# Nanobody substitutions against the endodeoxyribonuclease RusA

The target is crossover junction endodeoxyribonuclease RusA.

Target sequence: MVKIILDAEIPLSPPSVNTYWRANGNRRFITPKGVKFKKDMGYWVKPVMSDKRLKCELTLHFATKRKADIDNFTKAIFDSLVQNGLCVDDEQFDELHIKRGEVIKGGLIKIRVIEI

Starting nanobody, numbered sequentially along the chain: EVQLVESGGGLVQPGGSLRLSCAASGFDDDEFVDSWVRQAPGKGLEWIGRIDSEGWTNYNPSLKSLVTISRDNSKNTLYLQMNSLRAEDTATYYCARRFEYEPSKQYWGQGTTVTVSS

In silico complex, binder last:
Amino acid sequence: MVKIILDAEIPLSPPSVNTYWRANGNRRFITPKGVKFKKDMGYWVKPVMSDKRLKCELTLHFATKRKADIDNFTKAIFDSLVQNGLCVDDEQFDELHIKRGEVIKGGLIKIRVIEI
Amino acid sequence: EVQLVESGGGLVQPGGSLRLSCAASGFDDDEFVDSWVRQAPGKGLEWIGRIDSEGWTNYNPSLKSLVTISRDNSKNTLYLQMNSLRAEDTATYYCARRFEYEPSKQYWGQGTTVTVSS
Repeated sequence: MVKIILDAEIPLSPPSVNTYWRANGNRRFITPKGVKFKKDMGYWVKPVMSDKRLKCELTLHFATKRKADIDNFTKAIFDSLVQNGLCVDDEQFDELHIKRGEVIKGGLIKIRVIEI
Repeated sequence: EVQLVESGGGLVQPGGSLRLSCAASGFDDDEFVDSWVRQAPGKGLEWIGRIDSEGWTNYNPSLKSLVTISRDNSKNTLYLQMNSLRAEDTATYYCARRFEYEPSKQYWGQGTTVTVSS
């Protein structure tokens, strides 16, 4: 039986892996953009704490026509889901289906997370 | 070797308050997110909230008015303040630590038990 634990159209632009974390000298840190993204995602994420295996379906609607590799955004999204309590650990994700959507001003993340 | 140890649990009367501690040791990194999670007898895990490396907190909306998460970095200790406790707050309380940069590892404490009963 399929159980959907997140099904949302989130009006956010996720940061890429290269803008979510930065190195500064010998230290690594989350950027202010990354912190804001995690915080804003919390509004949309219900803290269900699923311990099941998960499938994630993503449609990424970028804010501009600029070239972007769609796989560069998954780490920020999964991290935000775990840290806002959707699930216990992102190793639970066994399947990821990701596609590019049309450009939408301000960006949009269409996301569905399913227990399998 | 890394370790998280919760303490401060025990028996408390309804309406009371309690502060739980989670002492961290052996961690080399200073970029992490700490969380409190609880499990009532016979129930699944319930997320309480998190605090990130910059001190930003986020809470389960159903618990937000009852709990406060803080961290004292000089003591490497995470705290959970709980107020206006109810029988349904009876649970084992766990702290967890996840690294911000390499989230492939998440560490859990062994838990401390809180019983709310008259």

All structures and binding effects here are computed predictions, which only experiments could confirm.

## 1. N58R

In the binder's CDR2, N58 hydrogen-bonds to target N84. What happens when a longer, positively charged arginine takes its place?

Result: The substitution is predicted to be neutral, and the starting design remains the running best. R58 hydrogen-bonds to the backbone of target G42, V45 and N84 and lies against G42, while binder P103 leaves target K75. The cost of ordering a flexible side chain may offset the added bonds.

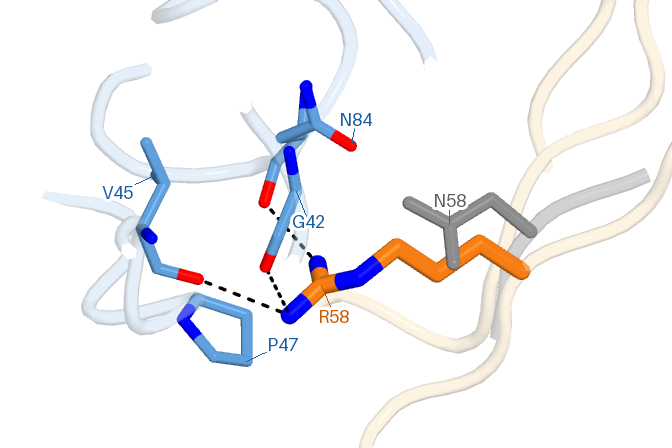
N58R, with the old side chain in gray, the new one in orange, and target G42, V45, P47 and N84 in blue. Here and below, any dashes link polar atoms that lie close in one sampled model; some don't hold up in repeat predictions, and the text doesn't count them.

## 2. Q106D

Q106 in CDR3 forms a hydrogen bond with the backbone of target V88. How does a shorter, acidic aspartate fare here?

Result: It is predicted to be severely damaging, and the mutant cannot be placed reliably on the target. One possible cause is repulsion between the new carboxylate and nearby target D89.

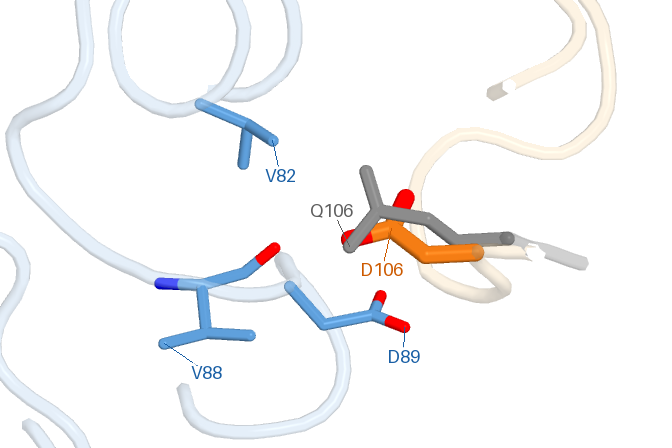
Q106D laid onto the earlier design's pose, with target V82, V88 and D89.

## 3. W56E

The indole of CDR2 residue W56 rests against target K39. What is the effect of exchanging it for glutamate?

Result: The exchange is predicted to be tolerated, but it is not carried forward. E56 finds no lasting partner, and binder Y101 and P103 lose their packing against target R28 and K75, respectively. The contacts do not explain why these losses cost so little in this background.

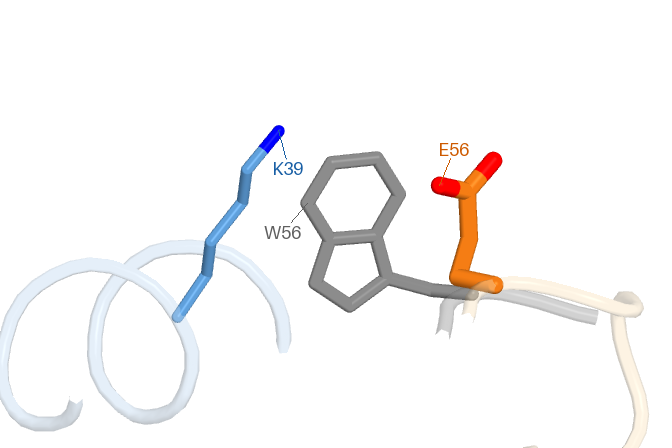
W56E beside target K39.

## 4. D30E

D30 in CDR1 forms a salt bridge with target R27. Does it matter if the same charge sits on a side chain one carbon longer?

Result: This mutant is predicted to be neutral, so D30 stays. E30 makes no persistent contact with the target, which suggests that the bridge to R27 contributes little.

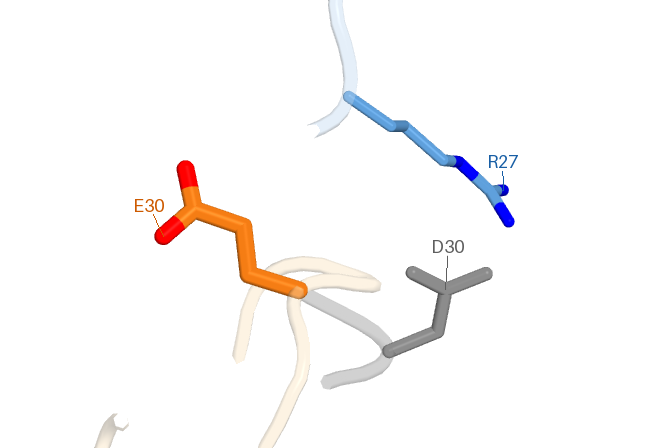
D30E beside target R27.

## 5. Q106F

Phenylalanine offers an aromatic ring in place of the amide of CDR3 residue Q106, which bonds to the backbone of target V88. How does that trade work out?

Result: The substitution is predicted to be highly deleterious, and no dependable binding arrangement emerges. The rigid ring may be too bulky for the space beside target V82 and V88.

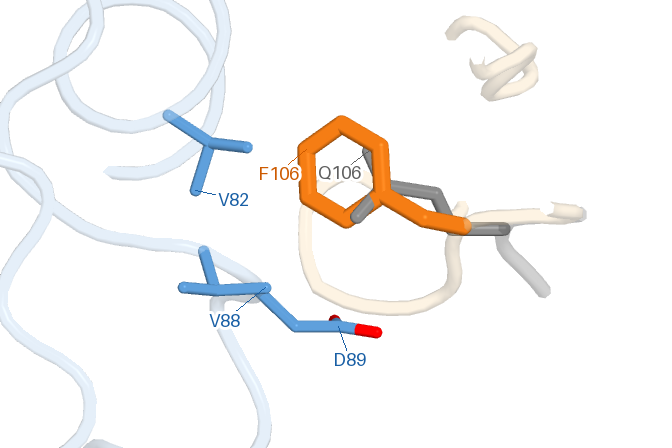
Q106F superimposed on the earlier design's pose, with target V82, V88 and D89.

## 6. E54D

E54 in CDR2 only grazes target I30. What follows from shortening it to aspartate?

Result: The change is predicted to be beneficial, and this mutant becomes the running best. D54 forms a salt bridge with target K39. Elsewhere, binder E102 gains packing against target W21, and binder P103 leaves target K75. The shorter side chain probably presents its charge to the lysine with less flexibility to give up.

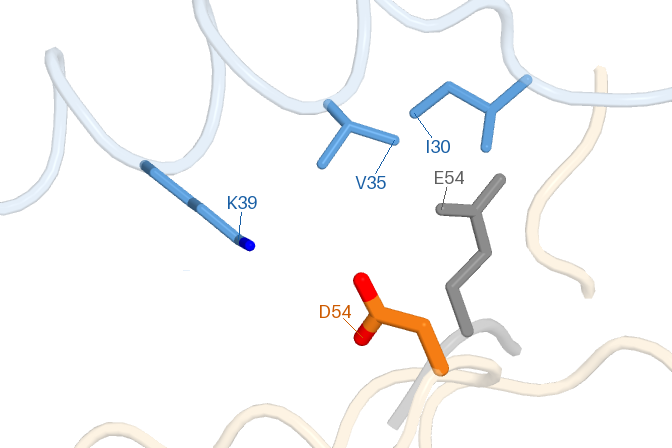
E54D with target I30, V35 and K39.

## 7. D54Y

In the running best, CDR2 residue D54 pairs with target K39. How does a large, uncharged tyrosine compare?

Result: Tyrosine is predicted to be very harmful, leaving the binder's position on the target uncertain. It cannot form the salt bridge, and its ring may crowd the surface around target I30 and V35. D54 is kept.

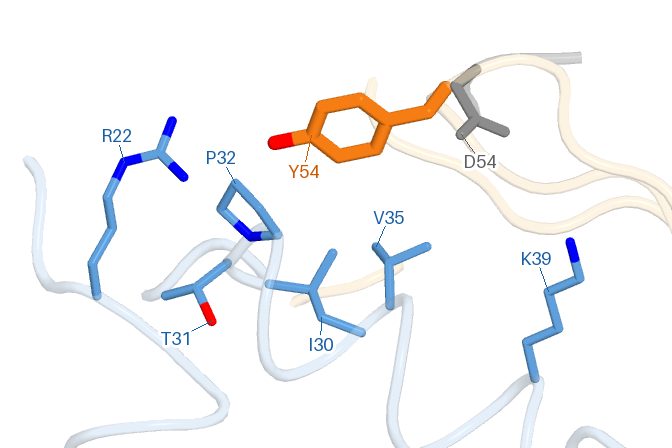
D54Y with target R22, I30, T31, P32, V35 and K39.

## 8. Y101F

Y101 in CDR3 leans on target R28 in the running best. What does removing its hydroxyl group do?

Result: Removal is predicted to be advantageous, and the running best is now E54D+Y101F. F101 nestles against target W21, R28, F29 and I30. Neighboring binder E100 trades its backbone hydrogen bond with target W21 for bonds to K75 and Q83, though it also nears the like charge of D79. Binder D30 loses its bridge to target R27, and binder R50 its bond to the target Q83 backbone. A wholly nonpolar ring probably settles more easily into this largely hydrophobic patch on the target's strands.

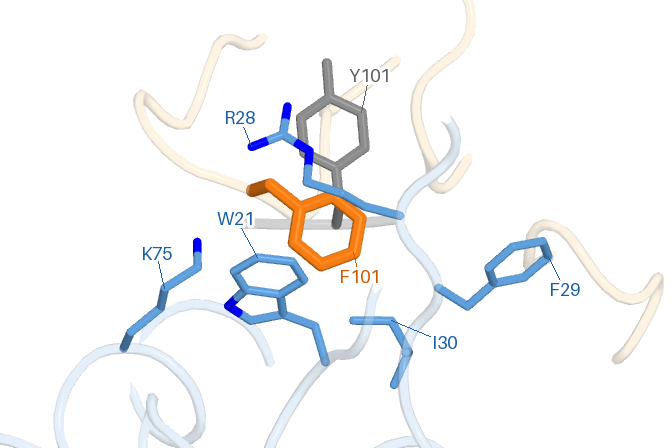
Y101F with target W21, R28, F29, I30 and K75.

## 9. S104Y

The small CDR3 residue S104 makes only glancing contact with target K75 and D79. What happens when tyrosine extends its reach?

Result: The substitution is predicted to be strongly deleterious and is dropped. Y104 does lie against target K75, so the contacts alone do not account for the decline. Perhaps the loop needs a small residue here to hold its shape.

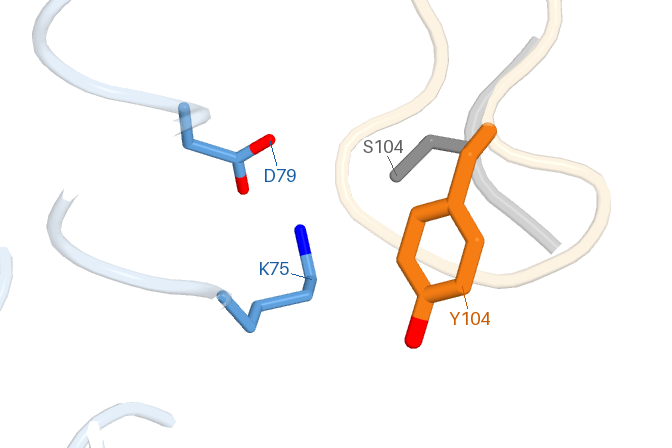
S104Y with target K75 and D79.

## 10. R98N

R98 in CDR3 forms salt bridges with target D79, D89 and D90 and presses against V82. How does a short, neutral asparagine perform in its place?

Result: Asparagine is predicted to be severely damaging. N98 merely brushes target V82 and Q83. Both the charge pairing and arginine's long aliphatic stem are gone, and this mutant alone cannot show which loss matters.

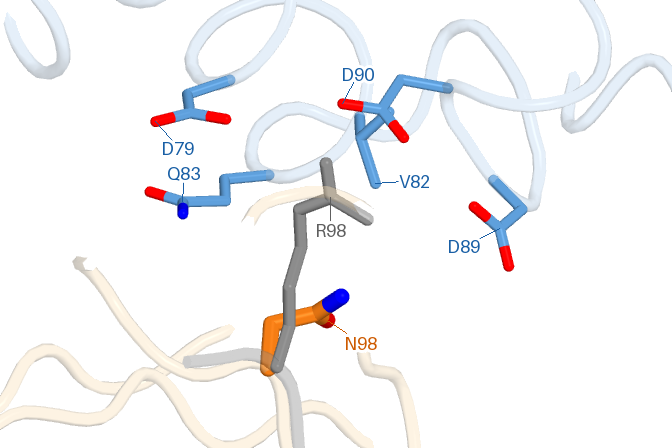
R98N with target D79, V82, Q83, D89 and D90.

## 11. W56D

CDR2 residue W56 still lies against target K39. What comes of offering that lysine an aspartate instead?

Result: The substitution is predicted to be very harmful, even though D56 forms a salt bridge with K39. Contacts with target Q83 also shift: binder R50 bonds to its backbone and R98 touches it, while E100 loses its hydrogen bond. With binder D54 already paired to the lysine, a second acid may be poor compensation for the broad indole surface.

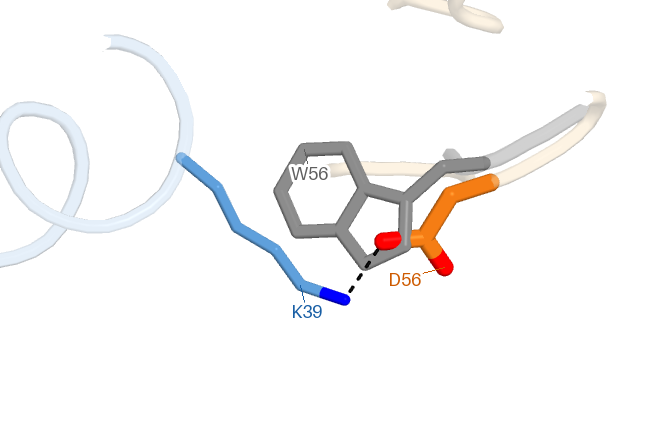
W56D beside target K39.

## 12. R50Q

R50 in CDR2 hydrogen-bonds to target N84 in the running best. What is the effect of glutamine, which is also polar but is shorter and uncharged?

Result: It is predicted to be highly deleterious, and the modelled complex is too uncertain to show new contacts. Arginine's reach may be needed at target N84, or its charge may balance the acidic residues of CDR2.

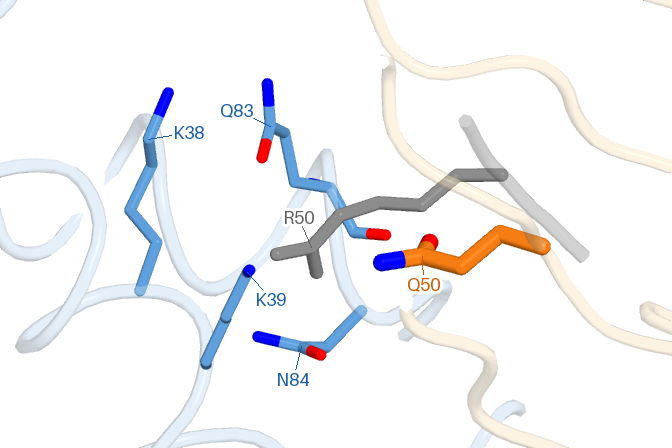
R50Q with target K38, K39, Q83 and N84.

## 13. R98T

Threonine is small, branched and polar. How does it serve in place of CDR3 residue R98, which engages target D79, V82, D89 and D90?

Result: This substitution is predicted to be strongly damaging. T98 scarcely reaches target Q83, and binder F101 loses its contact with target I30. As with asparagine, a short polar side chain seems unable to fill the space that arginine leaves.

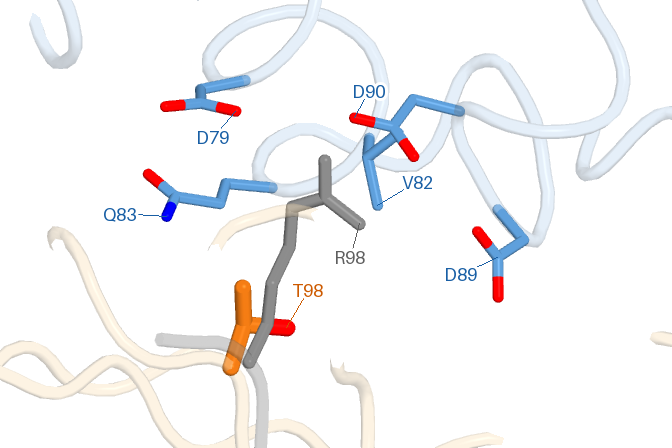
R98T with target D79, V82, Q83, D89 and D90.

## 14. R98I

Isoleucine is branched like threonine, but larger and nonpolar. What happens when it replaces binder R98, with its salt bridges to target D79, D89 and D90 and its packing against V82?

Result: The replacement is predicted to be harmless, although the running best keeps R98. I98 has no salt bridges and only a faint contact with target V82, so the contacts do not explain the tolerance. Comparison with asparagine and threonine suggests that aliphatic bulk matters more here than charge, perhaps by supporting CDR3.

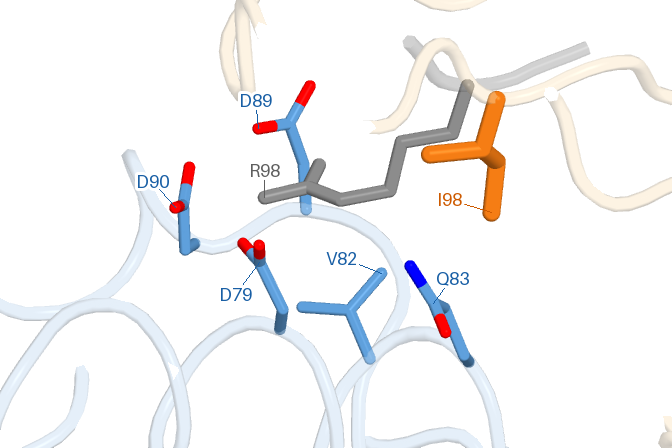
R98I with target D79, V82, Q83, D89 and D90.

## 15. W56E

Binder W56 rests on target K39, as it does in the starting design. How does glutamate fare at this CDR2 position with E54D+Y101F in place?

Result: Here it is predicted to be very harmful. E56 forms a salt bridge with target K39, binder D52 forms one with target K38, and binder R50 and R98 gain contacts with target Q83. However, binder E100 loses its bonds to target K75 and Q83, and binder F101 slips off target I30. The new charge pairs may draw the binder away from a good CDR3 fit, which would make a previously tolerated substitution costly.

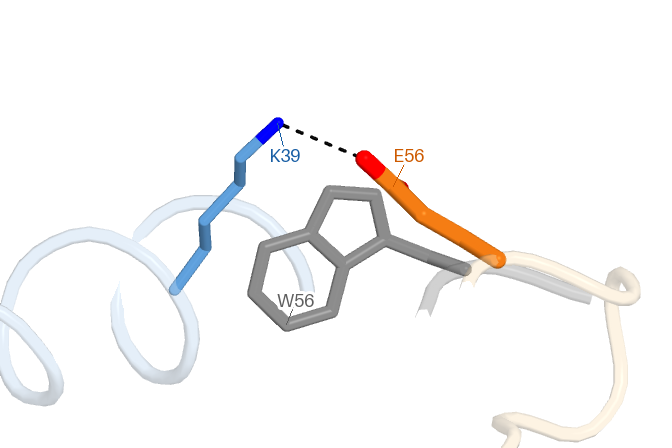
W56E and target K39.

## 16. D52N

D52 in CDR2 has no consistent contact with the target in the running best. Does swapping its carboxylate for a similarly sized amide make a difference?

Result: The swap is predicted to be severely deleterious, and no trustworthy pose is found. Direct contacts offer no explanation. D52 may organize its own loop or provide longer-range attraction to target K38.

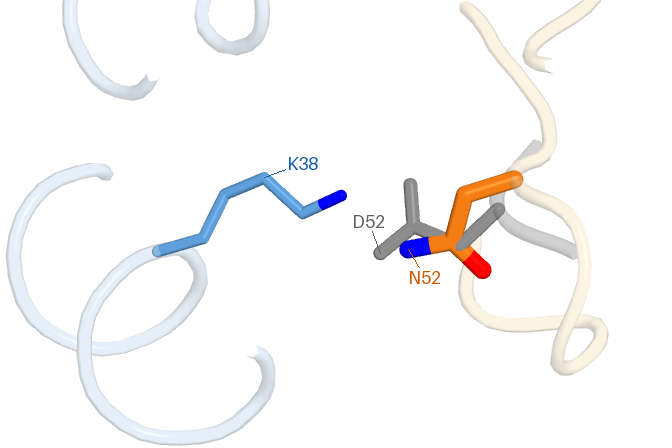
D52N beside target K38.

## 17. Q106A

CDR3 residue Q106 still hydrogen-bonds to the backbone of target V88. What happens when its side chain is trimmed to a methyl group?

Result: Trimming is predicted to be helpful, and Q106A joins the running best. A106 has no stable target contact, but binder R98 takes over the bond to the target V88 backbone while giving up its bridges to D79 and D89. Binder D30 regains target R27, binder W56 adds packing against target Y43, and binder E31 leaves target F29. Alanine probably makes room for this adjustment, bringing neither the charge of aspartate nor the bulk of phenylalanine.

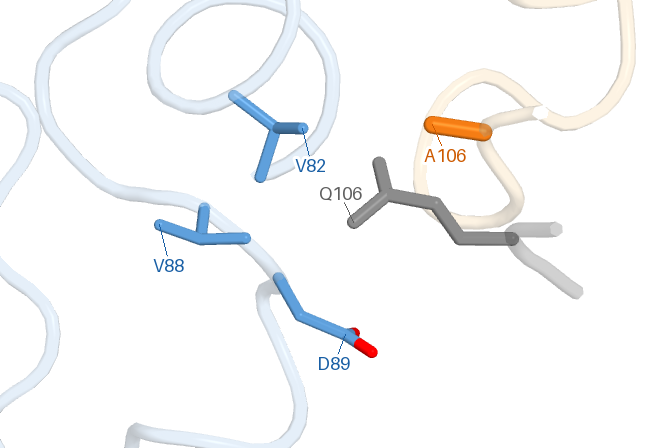
Q106A with target V82, V88 and D89.

## 18. W56E

In E54D+Y101F+Q106A, CDR2 residue W56 lies against both target K39 and Y43. What does glutamate do in this setting?

Result: It is predicted to be highly damaging, so W56 is retained. E56 forms a salt bridge with target K39 but does not keep the Y43 contact. Binder R98 loses target V82, and binder E100 loses target V35 and Q83. The indole appears to steady this interface in a way that a charge pair cannot.

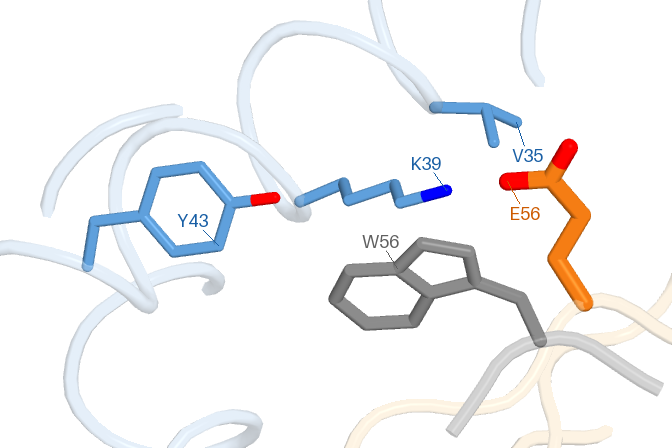
W56E with target V35, K39 and Y43.

## The overall best design

The best design is E54D+Y101F+Q106A, a combination predicted to be strongly advantageous compared with the starting nanobody.

Final sequence: EVQLVESGGGLVQPGGSLRLSCAASGFDDDEFVDSWVRQAPGKGLEWIGRIDSDGWTNYNPSLKSLVTISRDNSKNTLYLQMNSLRAEDTATYYCARRFEFEPSKAYWGQGTTVTVSS

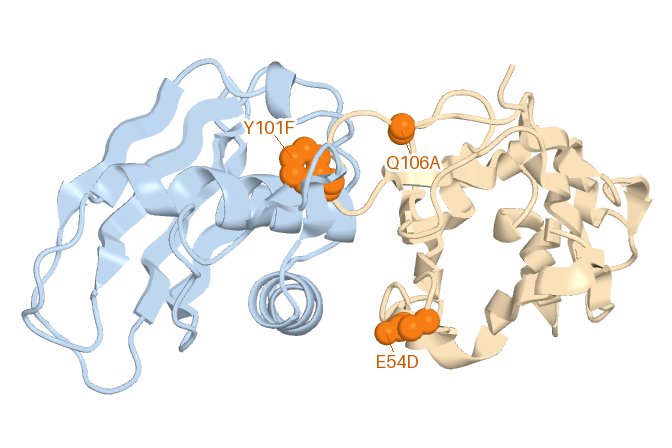
The whole final complex, with the target in pale blue, the binder in pale orange and the side chains of E54D+Y101F+Q106A as orange spheres.

## What RusA wants from a binder

The predictions favor aromatic packing at two sites: binder F101 against target W21, R28, F29 and I30, and binder W56 against target K39 and Y43. In CDR2 they also favor a short acid at position 54 to pair with target K39, arginine at 50 beside target Q83 and N84, and aspartate at 52 despite its lack of a steady partner.

In CDR3, the preference is for substantial aliphatic bulk at position 98, from arginine or isoleucine, and for small residues at 104 and 106. Binder E100 pairs with target K38, and framework residues V37, L45, W47, N60 and P61 cover the target loop containing P47 and M49, though none of these positions is varied here.

The predictions argue against tyrosine at binder position 54 or 104, short polar residues at 98, aspartate or phenylalanine at 106, and neutral amides at 50 or 52. Acids at 56 are also disfavored once D54 and F101 are present, even though they form a salt bridge, so a new contact is best judged by what happens to the rest of the modelled interface.